The target is the ribosomal silencing factor RsfS from unclassified Gammaproteobacteria.

Target sequence: MNKKLNNLIKKNLEEVKAIDTKILDLSKIDAFTEQLIVTTGTSKPHISAISKKITEELKKNKIKVYGFEGRGSKDWVLIDLGEVVLNIMSSSARELYDLESLWDPNL

Starting nanobody, numbered sequentially along the chain: QVQLVESGGGLVQAGGSLRLSCAASGNIPRAYTMGWYRQTPGSQRELVATIRNLFGVFAGNTNYVDSVKGRFTISGDNAKNTVYLQMSSLKPEDTAVYYCNLYPLLPSESYEYDYWGQGTQVTVSS

Predicted complex (target, then binder):
């Protein structure tokens, strides 16, 4: 688990006021990634601002982005960093797709 | 870059059963819908059934056209990126070419609008 990457993401999500950030540790279940992060933006501009802040900081720290899906979406932007997959979602998309129930090993 | 391979079609008598398979390979999206459409000559493709995949898990978010509800079941094998269509109580009107489809849920420059297999023939004799 990359502690520096985790701290970078957590710090920047807090700075842009992302809501209800949940970090699911998948490292013990041999999944598609080590961590699945789900956080909430309150509007399309807010989701865009969160994604922009994160990608700028990743570039500044020379962290490779393996995938970026949902650019410009009002509901769901996905950023794949390999070890971490970050999901920036509206409240409604978060409830609809319910990634937390699907992947939370403690539920 | 996404490839879909169907199998399991064939000839069956009315009332019989068939199981179709569709294996997905290549650069698979993280969030997508997979499913089955069918087509007879001179008609547009008709949705049959779909299932959602989120991060490699086929969830229970299934959808069916009314004419197959209660007779067809769509399911998935997470490890193989494969969906199945279990068709039971088959009727002559189910005769068609069945096409597998994969539809990415999130827009991305890495993926097309959707992907199609080559189709597999299902023929139900009376």
């Amino acid at each position: 688990m990359n502690k520096k990457l985790n701290n970078l993401i957590k710090k920047n999500l807090e700075e842009v006021k992302a809501i209800d950030t949940k970090i699911l540790d998948l490292s013990k279940i041999d999944a598609f990634t080590e961590q699945l992060i789900v956080t909430t933006g309150t509007s399309k501009p807010h989701i865009s601002a969160i994604s922009k802040k994160i990608t700028e900081e990743l570039k500044k720290n020379k962290i490779k982005v393996y995938g970026f899906e949902g650019r410009g979406s009002k509901d769901w932007v996905l950023i794949d960093l390999g070890e971490v997959v970050l999901n920036i979602m509206s409240s409604s998309a978060r409830e609809l797709y319910d990634l937390e129930s699907l992947w939370d090993p403690n539920l | 870059q996404v490839q879909l391979v169907e199998s399991g079609g064939g000839l069956v008598q009315a009332g019989g059963s068939l199981r179709l398979s569709c294996a997905a390979s290549g650069n698979i999206p993280r969030a997508y819908t997979m499913g089955w459409y069918r087509q007879t000559p001179g008609s547009q493709r008709e949705l049959v059934a779909t299932i959602r995949n989120l991060f490699g898990v086929f969830a229970g978010n299934t959808n069916y056209v009314d004419s197959v509800k209660g007779r067809f079941t769509i399911s998935g094998d997470n490890a193989k990126n494969t969906v199945y269509l279990q068709m039971s109580s088959l009727k002559p009107e189910d005769t068609a070419v069945y096409y597998c489809n994969l539809y990415p849920l999130l827009p991305s420059e890495s993926y097309e609008y959707d992907y199609w297999g080559q189709g597999t023939q299902v023929t139900v004799s009376s």

All structures and binding outcomes here are computed predictions, and none has been measured experimentally.

What does P107L in the binder's CDR3 do to the starting design, the first baseline?

Prediction: The mutation is computed to be unfavorable. Leucine keeps proline's backbone hydrogen bond to target G70 but not its packing there, and binder S108 loses touch with target E69. Proline's rigid ring may help hold the loop in place.

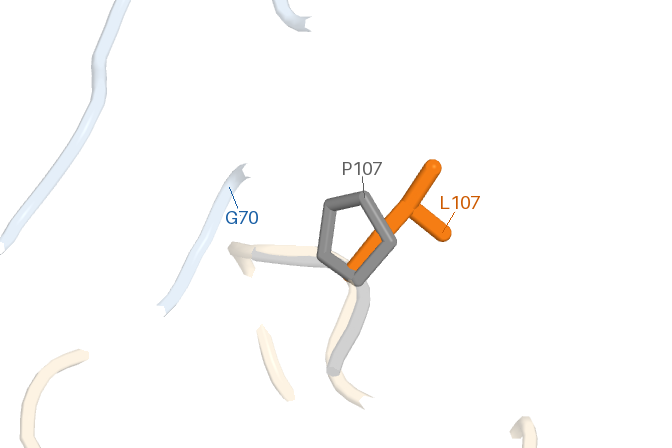
P107L beside target G70, with the old side chain in gray, the new one in orange and the target in blue. Here and below, any dashes link polar atoms that lie close in one sampled model; the description keeps to bonds found in a majority of the models.

How does V57N in CDR2 fare?

Prediction: Predicted affinity is essentially unchanged, and the baseline stays. Asparagine rests against the target's helical L102 and W103 just as valine does, suggesting that this position tolerates a polar group.

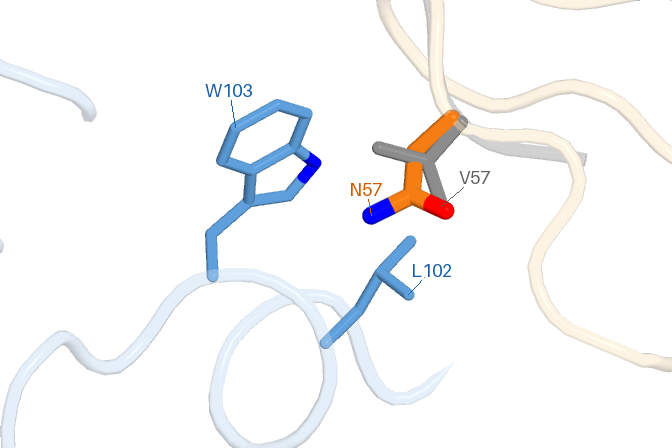
V57N with target L102 and W103.

And V57T at the same position?

Prediction: This variant is computed to be about neutral and is not kept. Threonine, shaped like valine but bearing a hydroxyl, retains target W103 and gives up L102 at no evident cost.

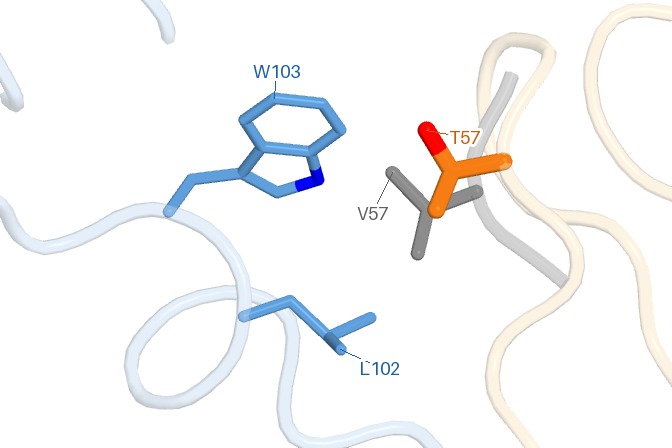
V57T next to target L102 and W103.

What follows from S108L in CDR3?

Prediction: It is predicted to weaken binding. Leucine touches target E69 as serine does, while in CDR2, L54 loses target L99 and V57 loses target L102. A bulky hydrophobic group beside a glutamate may offer little while shifting the binder's seat.

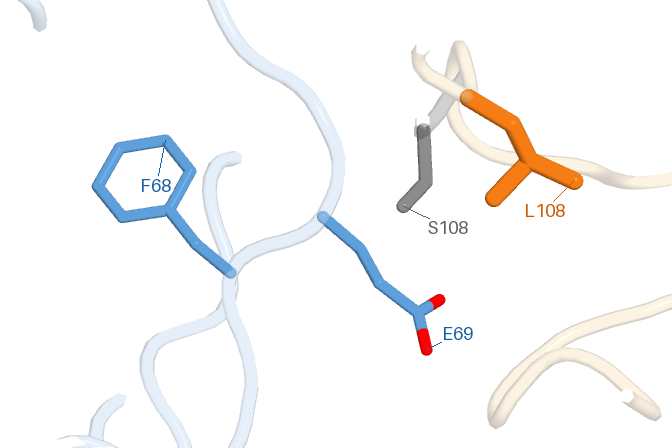
S108L near target F68 and E69.

What is the effect of L106S in CDR3?

Prediction: Predicted affinity decreases. Leucine covers E69, W76 and L78 on the target's strands, whereas serine packs only on W76. New hydrogen bonds appear, including one from the S106 backbone to target G70, but binder P107 loses its own bond to G70. The polar gains apparently cannot replace the hydrophobic cover.

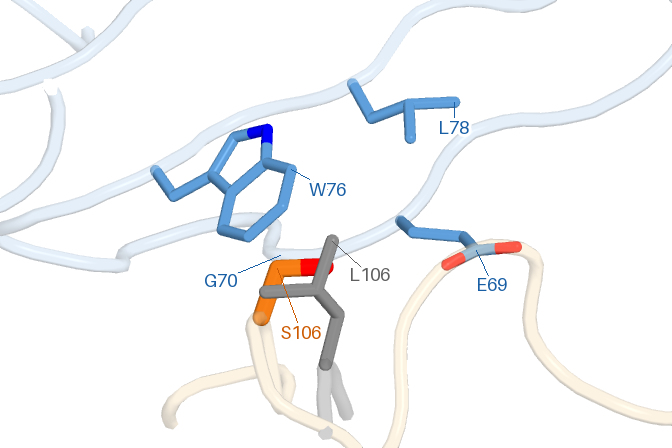
L106S with target E69, G70, W76 and L78.

What if R30N in CDR1 is combined with L105E and L106H in CDR3?

Prediction: The combination is computed to be strongly unfavorable, and no reliable complex emerges. In the baseline, R30 forms a salt bridge with target D80 and lies on target L78, while L105 only grazes target Y97. Losing both R30's charge and L106's hydrophobic side chain could explain the result, but the effects cannot be separated.

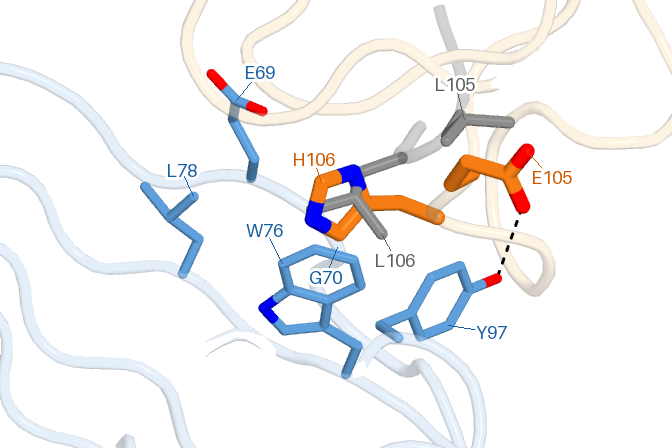
L106H and L105E with target E69, G70, W76, L78 and Y97.

How does P29D in CDR1 compare with the baseline?

Prediction: The mutation is predicted to weaken binding. Proline just brushes target E69, aspartate makes no lasting contact, and binder P107 loses its hold on target G70. An altered loop shape or repulsion from E69 could be responsible.

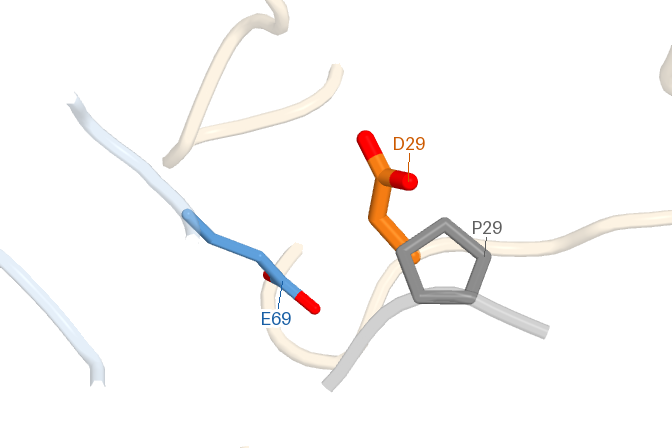
P29D near target E69.

What happens with A31Y in CDR1?

Prediction: Predicted affinity decreases sharply, leaving no dependable binding pose. Alanine sits directly against target W76, so there is probably too little room for a tyrosine ring.

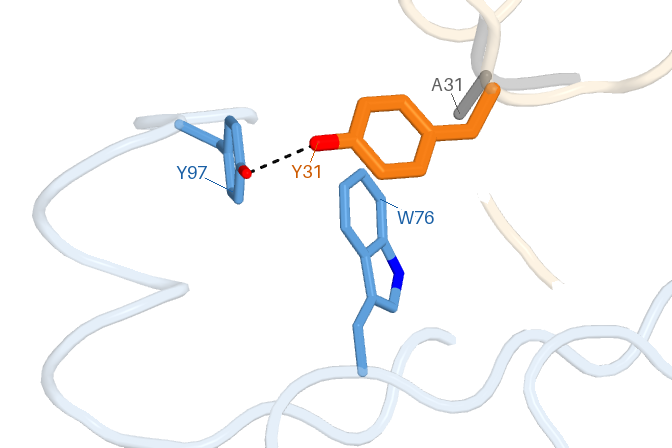
A31Y with target W76 and Y97.

What about L54R in CDR2 together with P107D and S108I in CDR3?

Prediction: This variant is predicted to weaken binding greatly, and its placement is uncertain. Baseline L54 nestles among target W76, Y97, L99 and L102, a nonpolar setting likely to disfavor a charge. The other mutations replace residues that touch target G70 and E69, so arginine alone cannot be blamed.

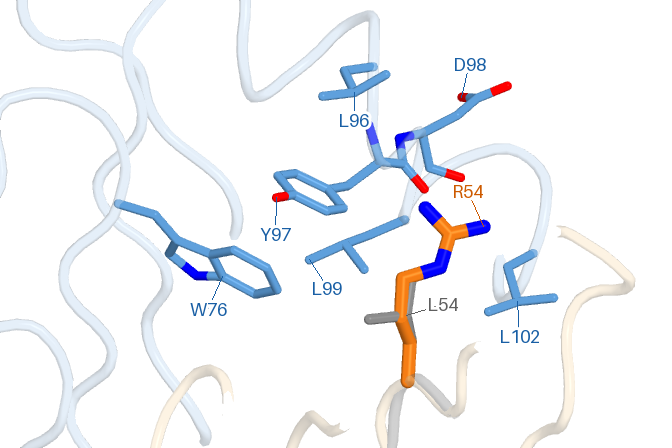
L54R, with the variant overlaid on the earlier design's pose, among target W76, L96, Y97, D98, L99 and L102.

What does F55Y in CDR2 do?

Prediction: Predicted affinity increases, and this variant becomes the baseline. Phenylalanine occupies a pocket formed by target F32, W76, L78, V85, L99 and W103. Tyrosine trades the W76 and L78 contacts for L36 and N87, and hydrogen bonds to N87. Its hydroxyl seems to find a polar partner in an otherwise hydrophobic pocket. Binder R30 and S108 also gain hydrogen bonds involving backbone atoms, with target E69 and F68 respectively.

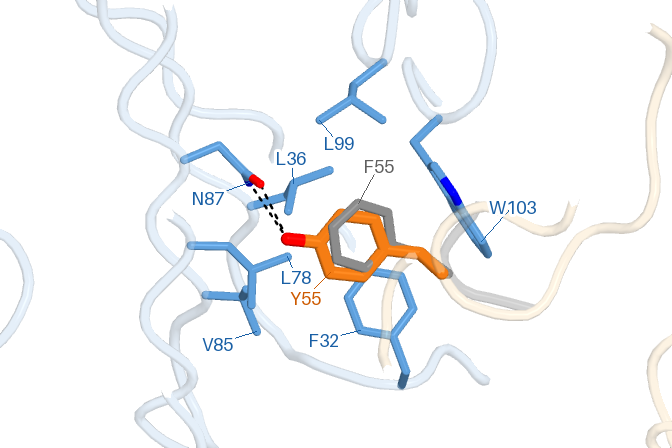
F55Y among target F32, L36, L78, V85, N87, L99 and W103.

With Y55 in place, how do P29F in CDR1 and L106Y and S108N in CDR3 fare together?

Prediction: They are computed to be highly unfavorable, yielding no trustworthy pose. All of the replaced residues lie by target E69, and S108 also bonds to the target's F68 backbone. Larger side chains may crowd this area, though no single culprit is identifiable.

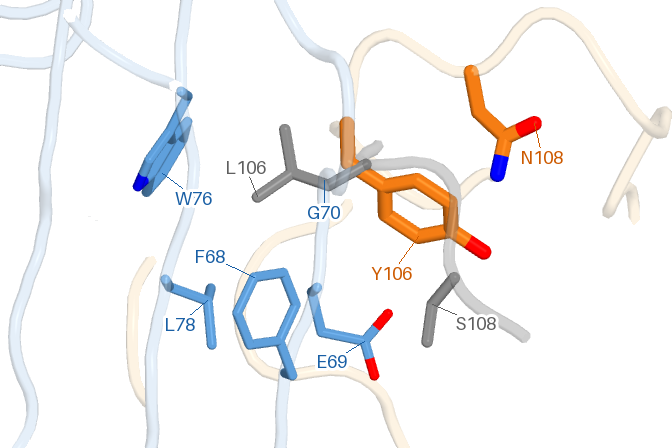
L106Y and S108N with target F68, E69, G70, W76 and L78.

What comes of combining P29D, L54I and Y111K, one in each CDR?

Prediction: Predicted affinity decreases steeply. D29 puts a negative charge close to target E69, I54 lacks leucine's contact with target L102, and K111 gives up tyrosine's packing on E69. Binder R30 gains a salt bridge to E69, apparently too little to compensate. P29D is also computed to be unfavorable alone, but each mutation's share here is unknown.

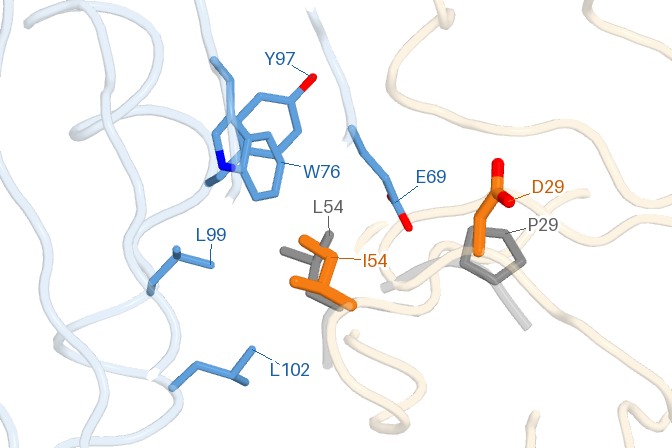
L54I and P29D with target E69, W76, Y97, L99 and L102.

How does V57R in CDR2 affect the baseline?

Prediction: It is predicted to strengthen binding and is carried forward. Arginine preserves valine's packing on target L102 and W103 and adds a hydrogen bond to the L102 backbone. Binder L54 also gains a backbone hydrogen bond with W103. Arginine's reach probably supplies what the shorter asparagine and threonine could not.

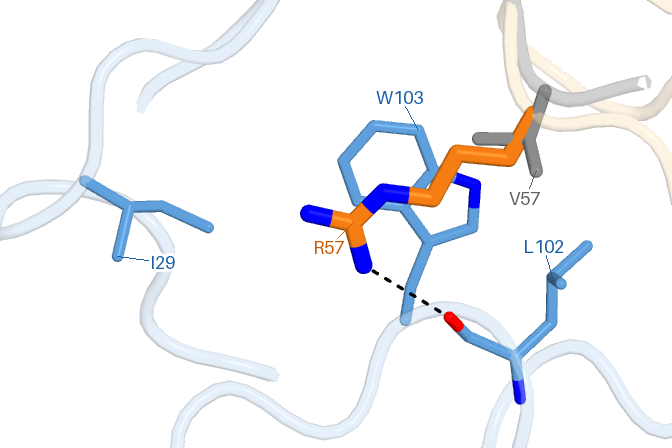
V57R with target I29, L102 and W103.

What if I28L and A31V in CDR1 are added along with Y111H in CDR3?

Prediction: The set is computed to be favorable and joins Y55 and R57 in the baseline. V31 keeps alanine's contact with target W76, reaches target L78 and forms a backbone hydrogen bond with target E69. Position 28 has no stable target contact before or after, and H111 drops tyrosine's contact with E69. Valine may fill a gap too small for tyrosine, but no variant tests it alone.

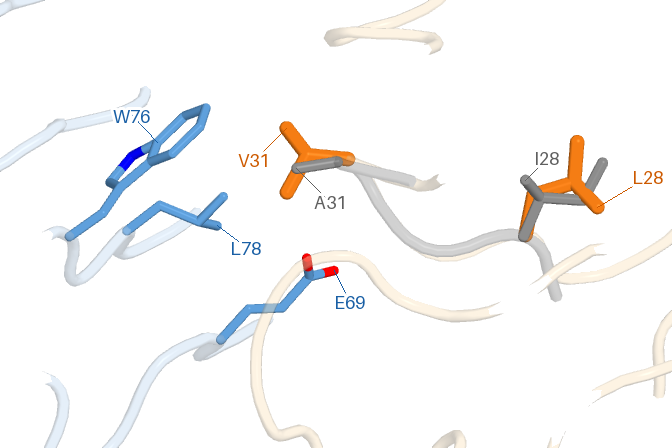
A31V and I28L with target E69, W76 and L78.

What is the result of R52K and Y55G in CDR2 plus S108A in CDR3?

Prediction: Together they are predicted to weaken binding severely. K52 still lies on target Y97, and position 108 only skims target E69 either way. Glycine at 55 leaves the pocket empty and forfeits the bond to target N87. That is the likeliest cause, although it is not isolated.

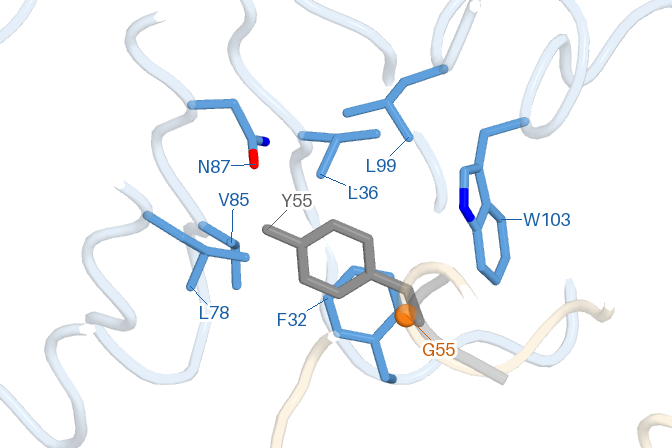
Y55G with target F32, L36, L78, V85, N87, L99 and W103.

How does Y55W in CDR2 compare?

Prediction: Predicted affinity decreases, so tyrosine stays. Tryptophan retains the hydrophobic pocket contacts but loses the hydrogen bond to target N87, while binder L54 loses target W76 and Y97. The larger ring may nudge its neighbor out of position.

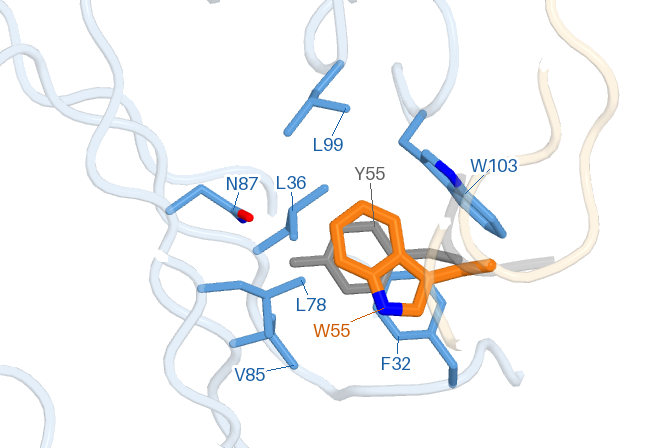
Y55W among target F32, L36, L78, V85, N87, L99 and W103.

The best design carries I28L, A31V, F55Y, V57R and Y111H. It has a confidently modelled interface and is predicted to bind far more strongly than the starting nanobody.

Final sequence: QVQLVESGGGLVQAGGSLRLSCAASGNLPRVYTMGWYRQTPGSQRELVATIRNLYGRFAGNTNYVDSVKGRFTISGDNAKNTVYLQMSSLKPEDTAVYYCNLYPLLPSESHEYDYWGQGTQVTVSS

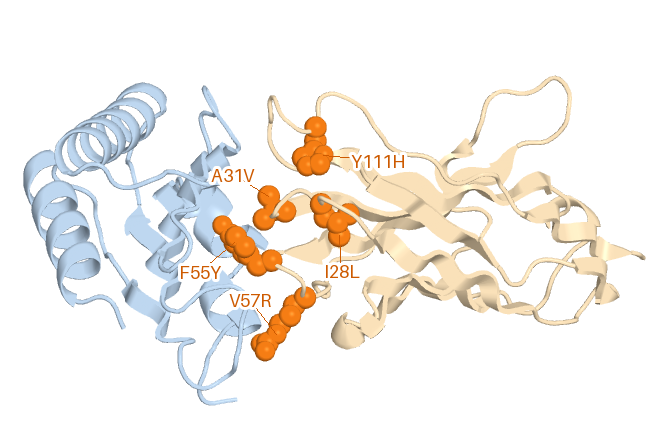
The final complex, with the target in pale blue, the binder in pale orange and side chains that differ from the start as orange spheres.

What does this target want from a binder?

In CDR2, the predictions favor tyrosine at 55, filling the hydrophobic pocket and bonding to target N87. Beside it, L54 covers target W76, Y97, L99 and L102, and the long side chain of R57 reaches the target's L102 backbone.

On the target's strands, the favored design sets V31 and L106 against W76 and L78, with R30 pairing with target D80. In CDR3, the predictions prefer proline at 107 against target G70, and serine over leucine at 108.

They disfavor a large ring at binder position 31, an acid at 29 near target E69, serine in place of L106, and phenylalanine or tryptophan in place of Y55. Emptying the pocket at 55 or putting a charge at 54 also looks costly, though both appear only alongside other mutations.